# Designing a minibinder against a Methanoregula DUF86 protein

The target is a DUF86 domain-containing protein from unclassified Methanoregula.

Target sequence: MIPISSHNLREPLNRILEESARVADLVRDKTFEEFVQEPATYATVVSCIQRIDEAAHGIPTIVRVKYALLPWNEIAALKAEFMEADAHLRPRVVWKISTEALPRIRPLVESLIDEIEK

Starting binder: SEQERIYEYAVQIIDAIRNGDPVWREILRRAHRENAGMIPEIVRLVKAVAQPDDLRDFLEEVEALQ

Co-folded model of the target and the binder:
């Protein structure tokens, strides 16, 4: 039986944390207006959110079931949230993910990593 | 163990719902026949992991078991 600390479980969680931290740095001390006026920053944030979504979808269903206290359905829906938004609303949705959803998700993921490493 | 059976049923149902495969209905009914006491936890896990937009028919089917 493979130990619960196996790399295939921890790697995608660490990816979620790394990309979330990068988003936090990119939006730090900005207003929404400044954010939308910086196309390279905006594109990088979108790429980070896409990678978070990919990492979440790469976690096996059995793992997500065993750790169902995490908001897997919210994490795995991040890309869909902005892709489904009307184009004029999309930058605001990306901003809300970046400044509200990801900061809420981060401590939950950190707690899971800590639990796995015990 | 009962918990392992619960996880197995939940995973099968979640994956079938995501794939649009109606076999999840038979899987749910089989779990109910095996041990109806497992259903509340199976439902909790499915709701926590599956996309909310995919759950309407599942929750109706759960109501019908009662």
């Amino acid at each position: 039986m493979i130990p619960i600390s196996s790399h295939n479980l921890r790697e995608p969680l660490n990816r979620i944390l790394e990309e979330s931290a990068r988003v936090a740095d990119l939006v730090r001390d900005k207003t929404f207006e400044e954010f939308v006026q910086e196309p390279a920053t905006y594109a990088t944030v979108v790429s980070c959110i896409q990678r978070i979504d990919e990492a979440a979808h790469g976690i096996p269903t059995i793992v997500r079931v065993k750790y169902a206290l995490l908001p897997w359905n919210e994490i795995a829906a991040l890309k869909a949230e902005f892709m489904e938004a009307d184009a004029h609303l999309r930058p605001r949705v990306v901003w809300k993910i970046s400044t509200e959803a990801l900061p809420r998700i981060r401590p939950l993921v950190e707690s899971l990593i800590d639990e796995i490493e015990k | 163990s009962e918990q392992e059976r619960i996880y197995e049923y939940a995973v099968q149902i979640i994956d079938a719902i995501r794939n649009g495969d109606p076999v999840w209905r038979e899987i749910l009914r089989r779990a109910h026949r095996e041990n109806a006491g497992m259903i509340p936890e199976i439902v909790r896990l499915v709701k926590a992991v599956a996309q909310p937009d995919d759950l309407r028919d599942f929750l109706e089917e759960v109501e019908a078991l009662q």

All structures and outcomes here are computed by comparing predicted interfaces, and none is measured.

## 1. L45->Y

Binder L45, in helix 3, rests against target V65. The tyrosine variant scores below the starting design, which remains the incumbent. Y45 keeps V65 and also reaches target A68, so touching more residues is not enough. A rigid ring may simply fit this spot poorly.

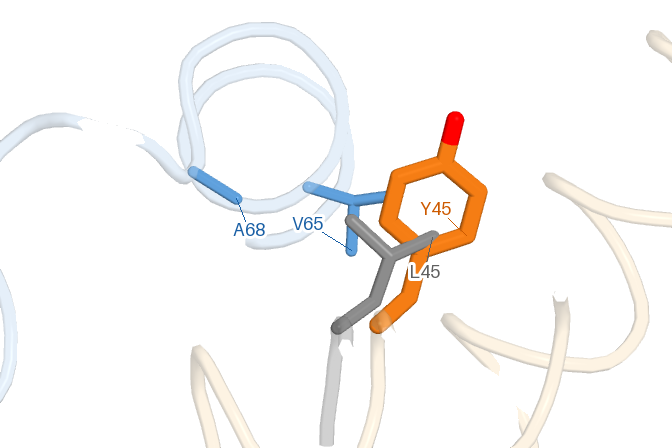
L45->Y beside target V65 and A68, with the old side chain gray, the new one orange and target residues blue. Throughout, dashed lines are the polar contacts of just the one model drawn; the text counts only contacts that most of the models share.

## 2. L45->W + Q51->W

L45 lies on target V65, while Q51, in the loop after helix 3, only grazes target N73, A76 and A77. This pair scores far below the incumbent, and the model cannot place the binder reliably. Two bulky indoles could crowd the interface, though neither can be singled out.

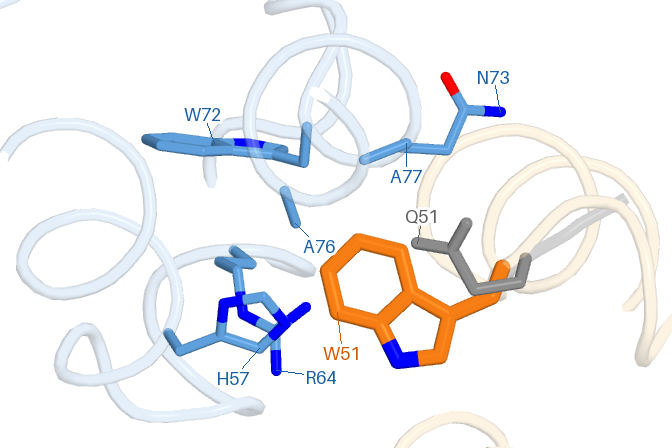
Q51->W, laid onto the earlier design's pose, with target H57, R64, W72, N73, A76 and A77.

## 3. A48->S + V49->I

Both positions are in helix 3: A48 brushes target A68, W72 and N73, and V49 sits against target R64 and V65. The result is a score below the incumbent's. I49 keeps the same partners, while S48 loses the faint contact with W72. An unpaired hydroxyl or an extra carbon in a snug site could be responsible.

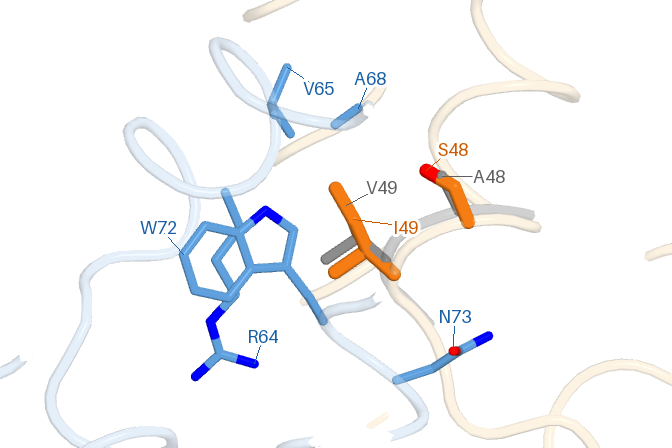
A48->S + V49->I near target R64, V65, A68, W72 and N73.

## 4. L45->R

The leucine's one partner is target V65. With arginine, the design scores above the incumbent and takes its place.

R45 packs against target V65 and A68 and hydrogen-bonds to the backbone of V65 and K66. Its flexible stem can probably stand in for leucine while its tip supplies the donors that exposed carbonyls need. Binder A48 now also settles onto A68 and forms backbone-to-backbone hydrogen bonds with target W72 and N73, although binder D15 loses its hydrogen bond and packing with target T61.

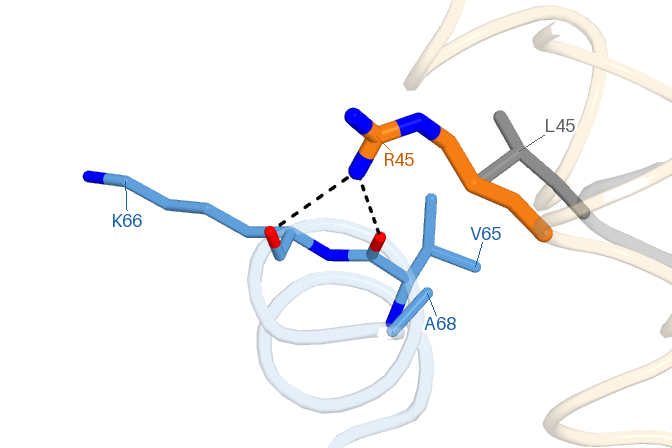
L45->R with target V65, K66 and A68.

## 5. Y7->I + D21->S

Y7, in helix 1, covers target I62, V65 and K66. D21 is a loop residue with no consistent target partner. The variant scores above the incumbent, so both replacements carry forward.

I7 retains V65 and K66, and binder R44 gains a hydrogen bond to the backbone of target A68. Binder A10 lets go of V65, and A50 loses a backbone hydrogen bond to target N73. A smaller hydrophobe may let the helices seat better. S21 stays off the interface, but its contribution cannot be separated out.

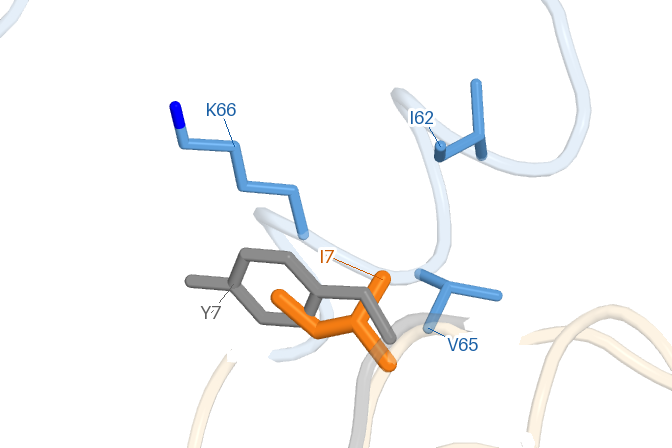
Y7->I against target I62, V65 and K66.

## 6. A48->V + Q51->S

A48 has its packing on target A68 and its backbone bonds to W72 and N73. In the incumbent, Q51 hydrogen-bonds to the backbone of target N73. Together, the replacements score below the incumbent. V48 preserves alanine's contacts, whereas S51 has no lasting partner, which suggests that serine is too short to reach.

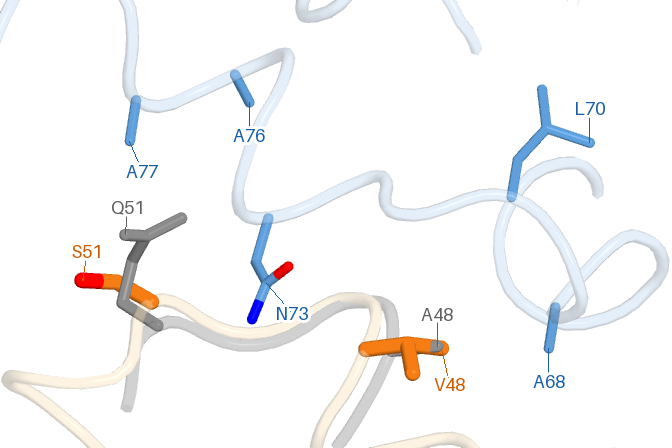
A48->V + Q51->S near target A68, L70, N73, A76 and A77.

## 7. D15->N + A50->R

D15, in helix 1, is only just in touch with target T61, as is loop residue A50 with target N73. The score falls far below the incumbent's.

Both new residues remain marginal contacts. Binder Q51 gains packing on N73, but V11 comes off target T61 and V49 off target W72. The replacements also make the binder more positive near a site containing target R64 and K66, which may add to the cost of that lost packing.

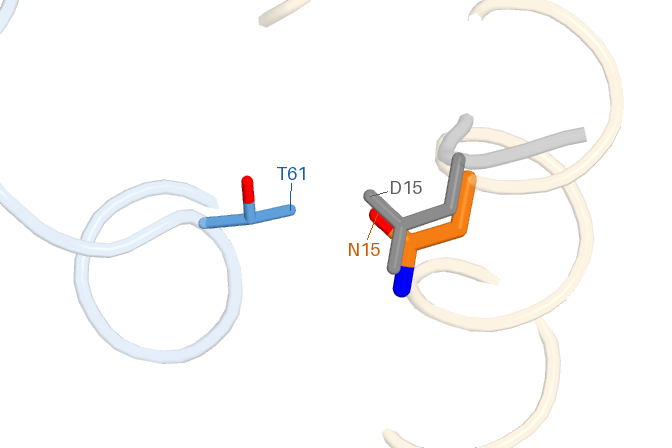
D15->N next to target T61.

## 8. A48->V + R56->E

A48 leans on target A68 and pairs its backbone with W72 and N73, while R56, in helix 4, makes no regular target contact. This variant scores about level with the incumbent and is not kept.

V48 again matches alanine's contacts, and E56 stays clear of the target. Binder A50 recovers its backbone bond to N73, and binder R18 is no longer close to the like-charged target R64, with no net benefit. Valine seems tolerated, which points toward S51 as the liability in variant 6.

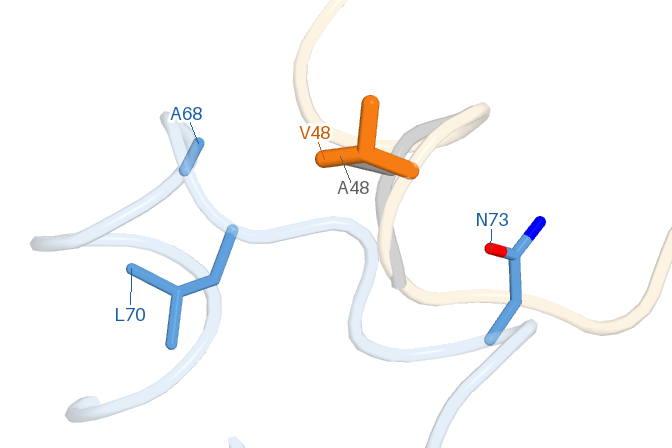
A48->V with target A68, L70 and N73.

## 9. V11->L + V49->L

V11, in helix 1, contacts target T61, I62 and V65, and V49 contacts target R64, V65 and W72. The double leucine lands far below the incumbent, with no trustworthy binding arrangement. Both positions press on V65, so enlarging them together plausibly holds the binder off the surface.

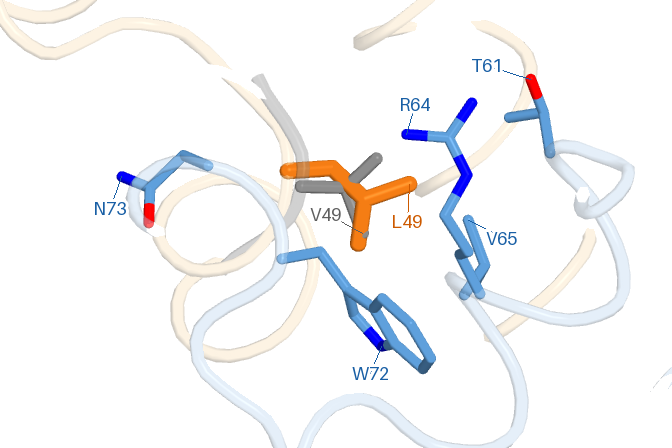
V49->L among target T61, R64, V65, W72 and N73.

## 10. K47->Q + V49->Q

K47, in helix 3, makes a backbone hydrogen bond to target N73, and V49 nestles among target R64, V65 and W72. Scoring far below the incumbent, this variant has no dependable predicted pose. A polar amide in valine's largely nonpolar niche is the likelier problem, though Q47 may contribute.

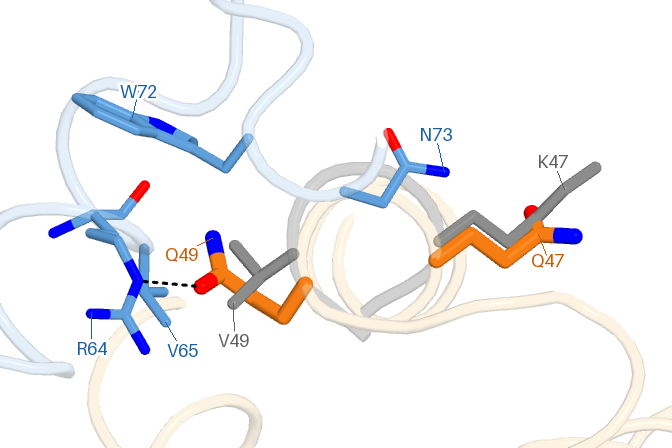
K47->Q + V49->Q with target R64, V65, W72 and N73.

## 11. R45->V + Q51->N

R45 bonds to the backbone of target V65 and K66 and packs on V65 and A68, while Q51 bonds to the backbone of target N73. The pair scores far below the incumbent, and the docking becomes uncertain. Valine has no side-chain donor and asparagine is shorter than glutamine, so two polar anchors may be lost at once.

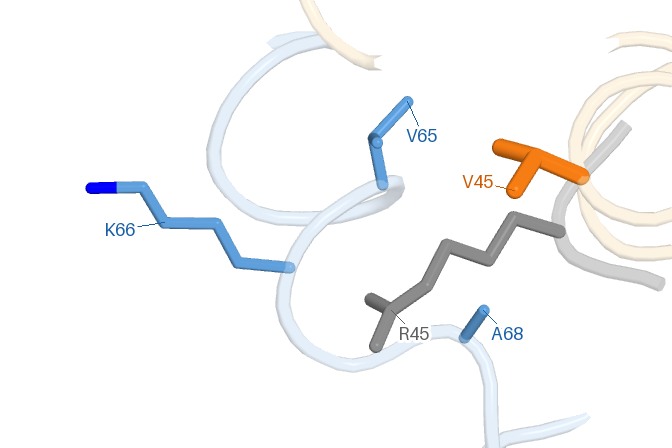
R45->V beside target V65, K66 and A68.

## 12. D15->P + R45->I

D15 skims target T61, and R45 holds the backbone of target V65 and K66 while lying on V65 and A68. Here the score is far below the incumbent's, and no convincing complex emerges. Isoleucine cannot reproduce arginine's hydrogen bonds, and proline may distort helix 1. Either could be enough.

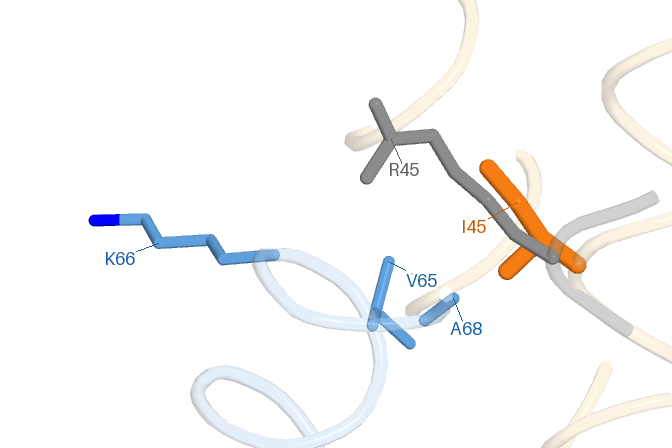
R45->I beside target V65, K66 and A68.

## 13. Q51->M

Q51 contributes a hydrogen bond to the backbone of target N73. Methionine scores below the incumbent. M51 packs against target N73 and A77, and binder A50 regains its backbone bond to N73, but glutamine's bond is gone. As a lone replacement of similar length, this suggests that the amide is worth more here than nonpolar contact.

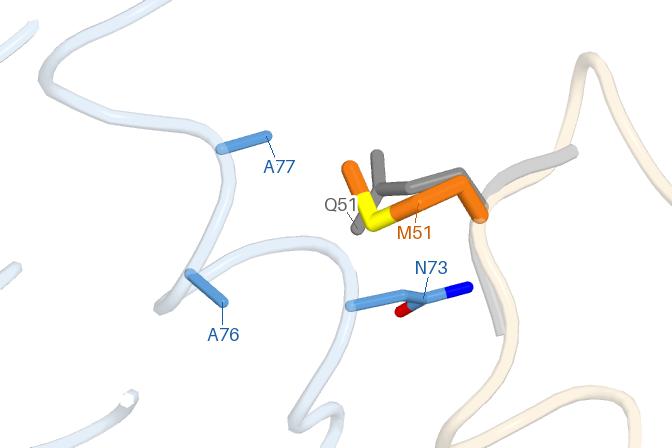
Q51->M with target N73, A76 and A77.

## 14. V11->A + A48->V

V11 spans target T61, I62 and V65. A48 touches target A68 and shares backbone bonds with W72 and N73. This combination scores above the incumbent and succeeds it.

A11 touches only I62, but binder A10 returns to V65, and D15 recovers its packing and hydrogen bond with T61. V48 keeps alanine's contacts. A smaller residue 11 probably lets helix 1 lie closer. Earlier V48 variants bring no gain, which hints at A11, but neither replacement is tested alone.

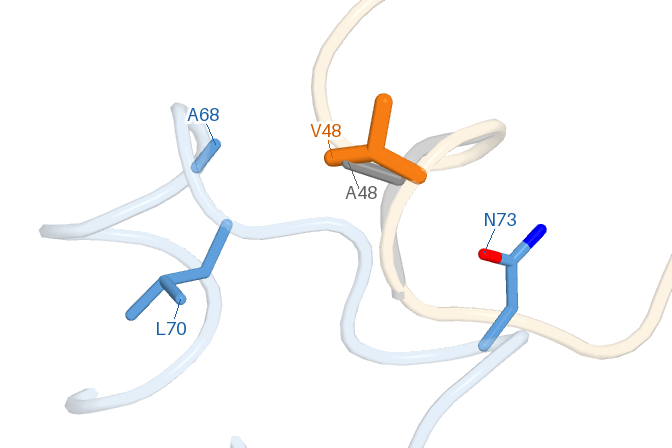
A48->V near target A68, L70 and N73.

## 15. R44->Q + A50->S

R44, in helix 3, hydrogen-bonds to the backbone of target A68, and A50 has only a light contact with target N73. The variant scores far below the incumbent. S50 makes a backbone bond to N73, but Q44 no longer engages the target. Losing arginine's reach is a reasonable explanation, although a cost from serine cannot be excluded.

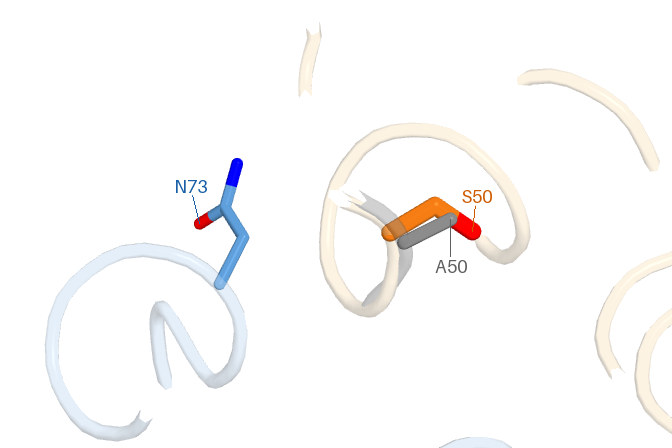
A50->S next to target N73.

## 16. I7->M + K47->E

I7 now packs against target M1, I62, V65 and K66, and K47 has its backbone bond to target N73. These replacements put the design far below the incumbent. M7 keeps only V65 and K66, while E47 preserves the backbone bond. Poorer coverage of the nonpolar patch may matter, as may the charge reversal at 47.

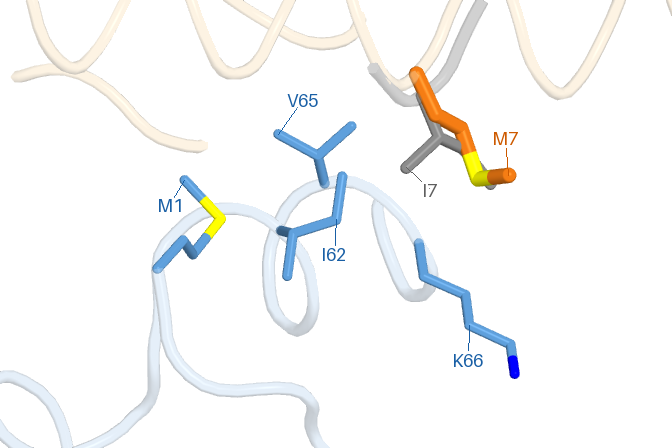
I7->M with target M1, I62, V65 and K66.

## 17. I7->V + P52->G

I7 bridges target M1, I62, V65 and K66, while P52, at the start of helix 4, grazes target N73. The score comes in far below the incumbent's.

V7 loses M1, and G52 has no stable contact. Binder V48 also loses its backbone bond with target W72, and V49 its packing there. Glycine may loosen the turn after helix 3, on top of any cost from the shorter residue 7.

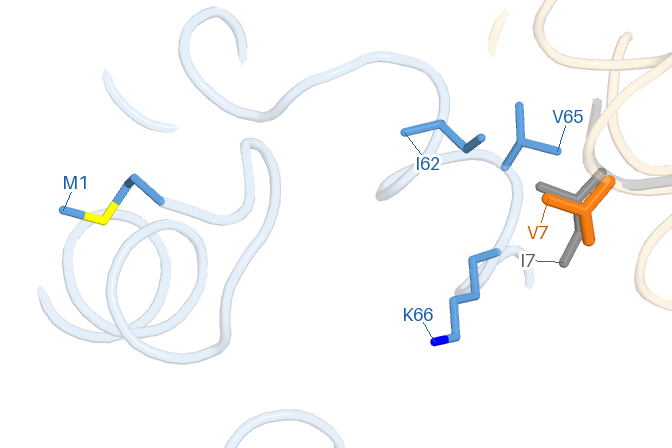
I7->V with target M1, I62, V65 and K66.

## What the predictions favor

The best design is variant 14, carrying Y7->I + V11->A + D21->S + L45->R + A48->V. It scores far above the start and has a confidently predicted interface.

Final binder: SEQERIIEYAAQIIDAIRNGSPVWREILRRAHRENAGMIPEIVRRVKVVAQPDDLRDFLEEVEALQ

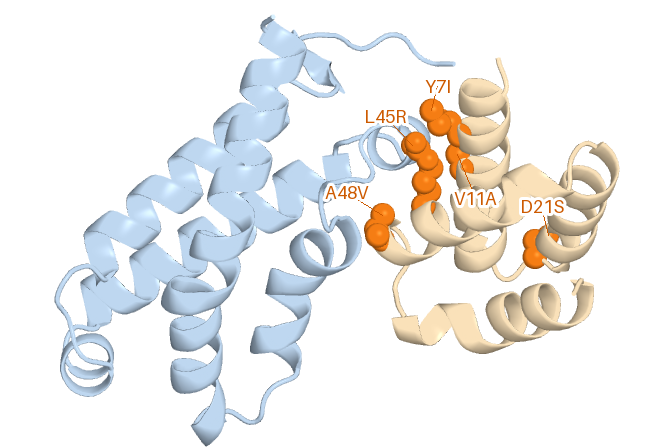
The final complex, with the target pale blue, the binder pale orange and side chains that differ from the start as orange spheres.

Against the patch around target T61, I62 and V65, the predictions favor compact hydrophobes on binder helix 1: isoleucine at 7, alanine at 10 and 11, and I14 on T61. D15 adds a hydrogen bond to T61.

Along the target's exposed backbone, they favor long side chains that donate hydrogen bonds: binder R45 for V65 and K66, R44 for A68, and Q51 for N73. Positions 45 and 51 have the firmest evidence, since each is tested through single replacements. Between them, binder 47 and 48 make backbone bonds around target W72 and N73, with alanine or valine fitting at 48 and valine preferred at 49.

The predictions argue against aromatics or branched hydrophobes in place of R45, larger or polar residues at 49, enlarging 11, shortening 44 or 51, removing the amide at 51, and changing the turn at 50 and 52. Most of these cautions come from paired replacements, so the blame for any one residue remains an inference.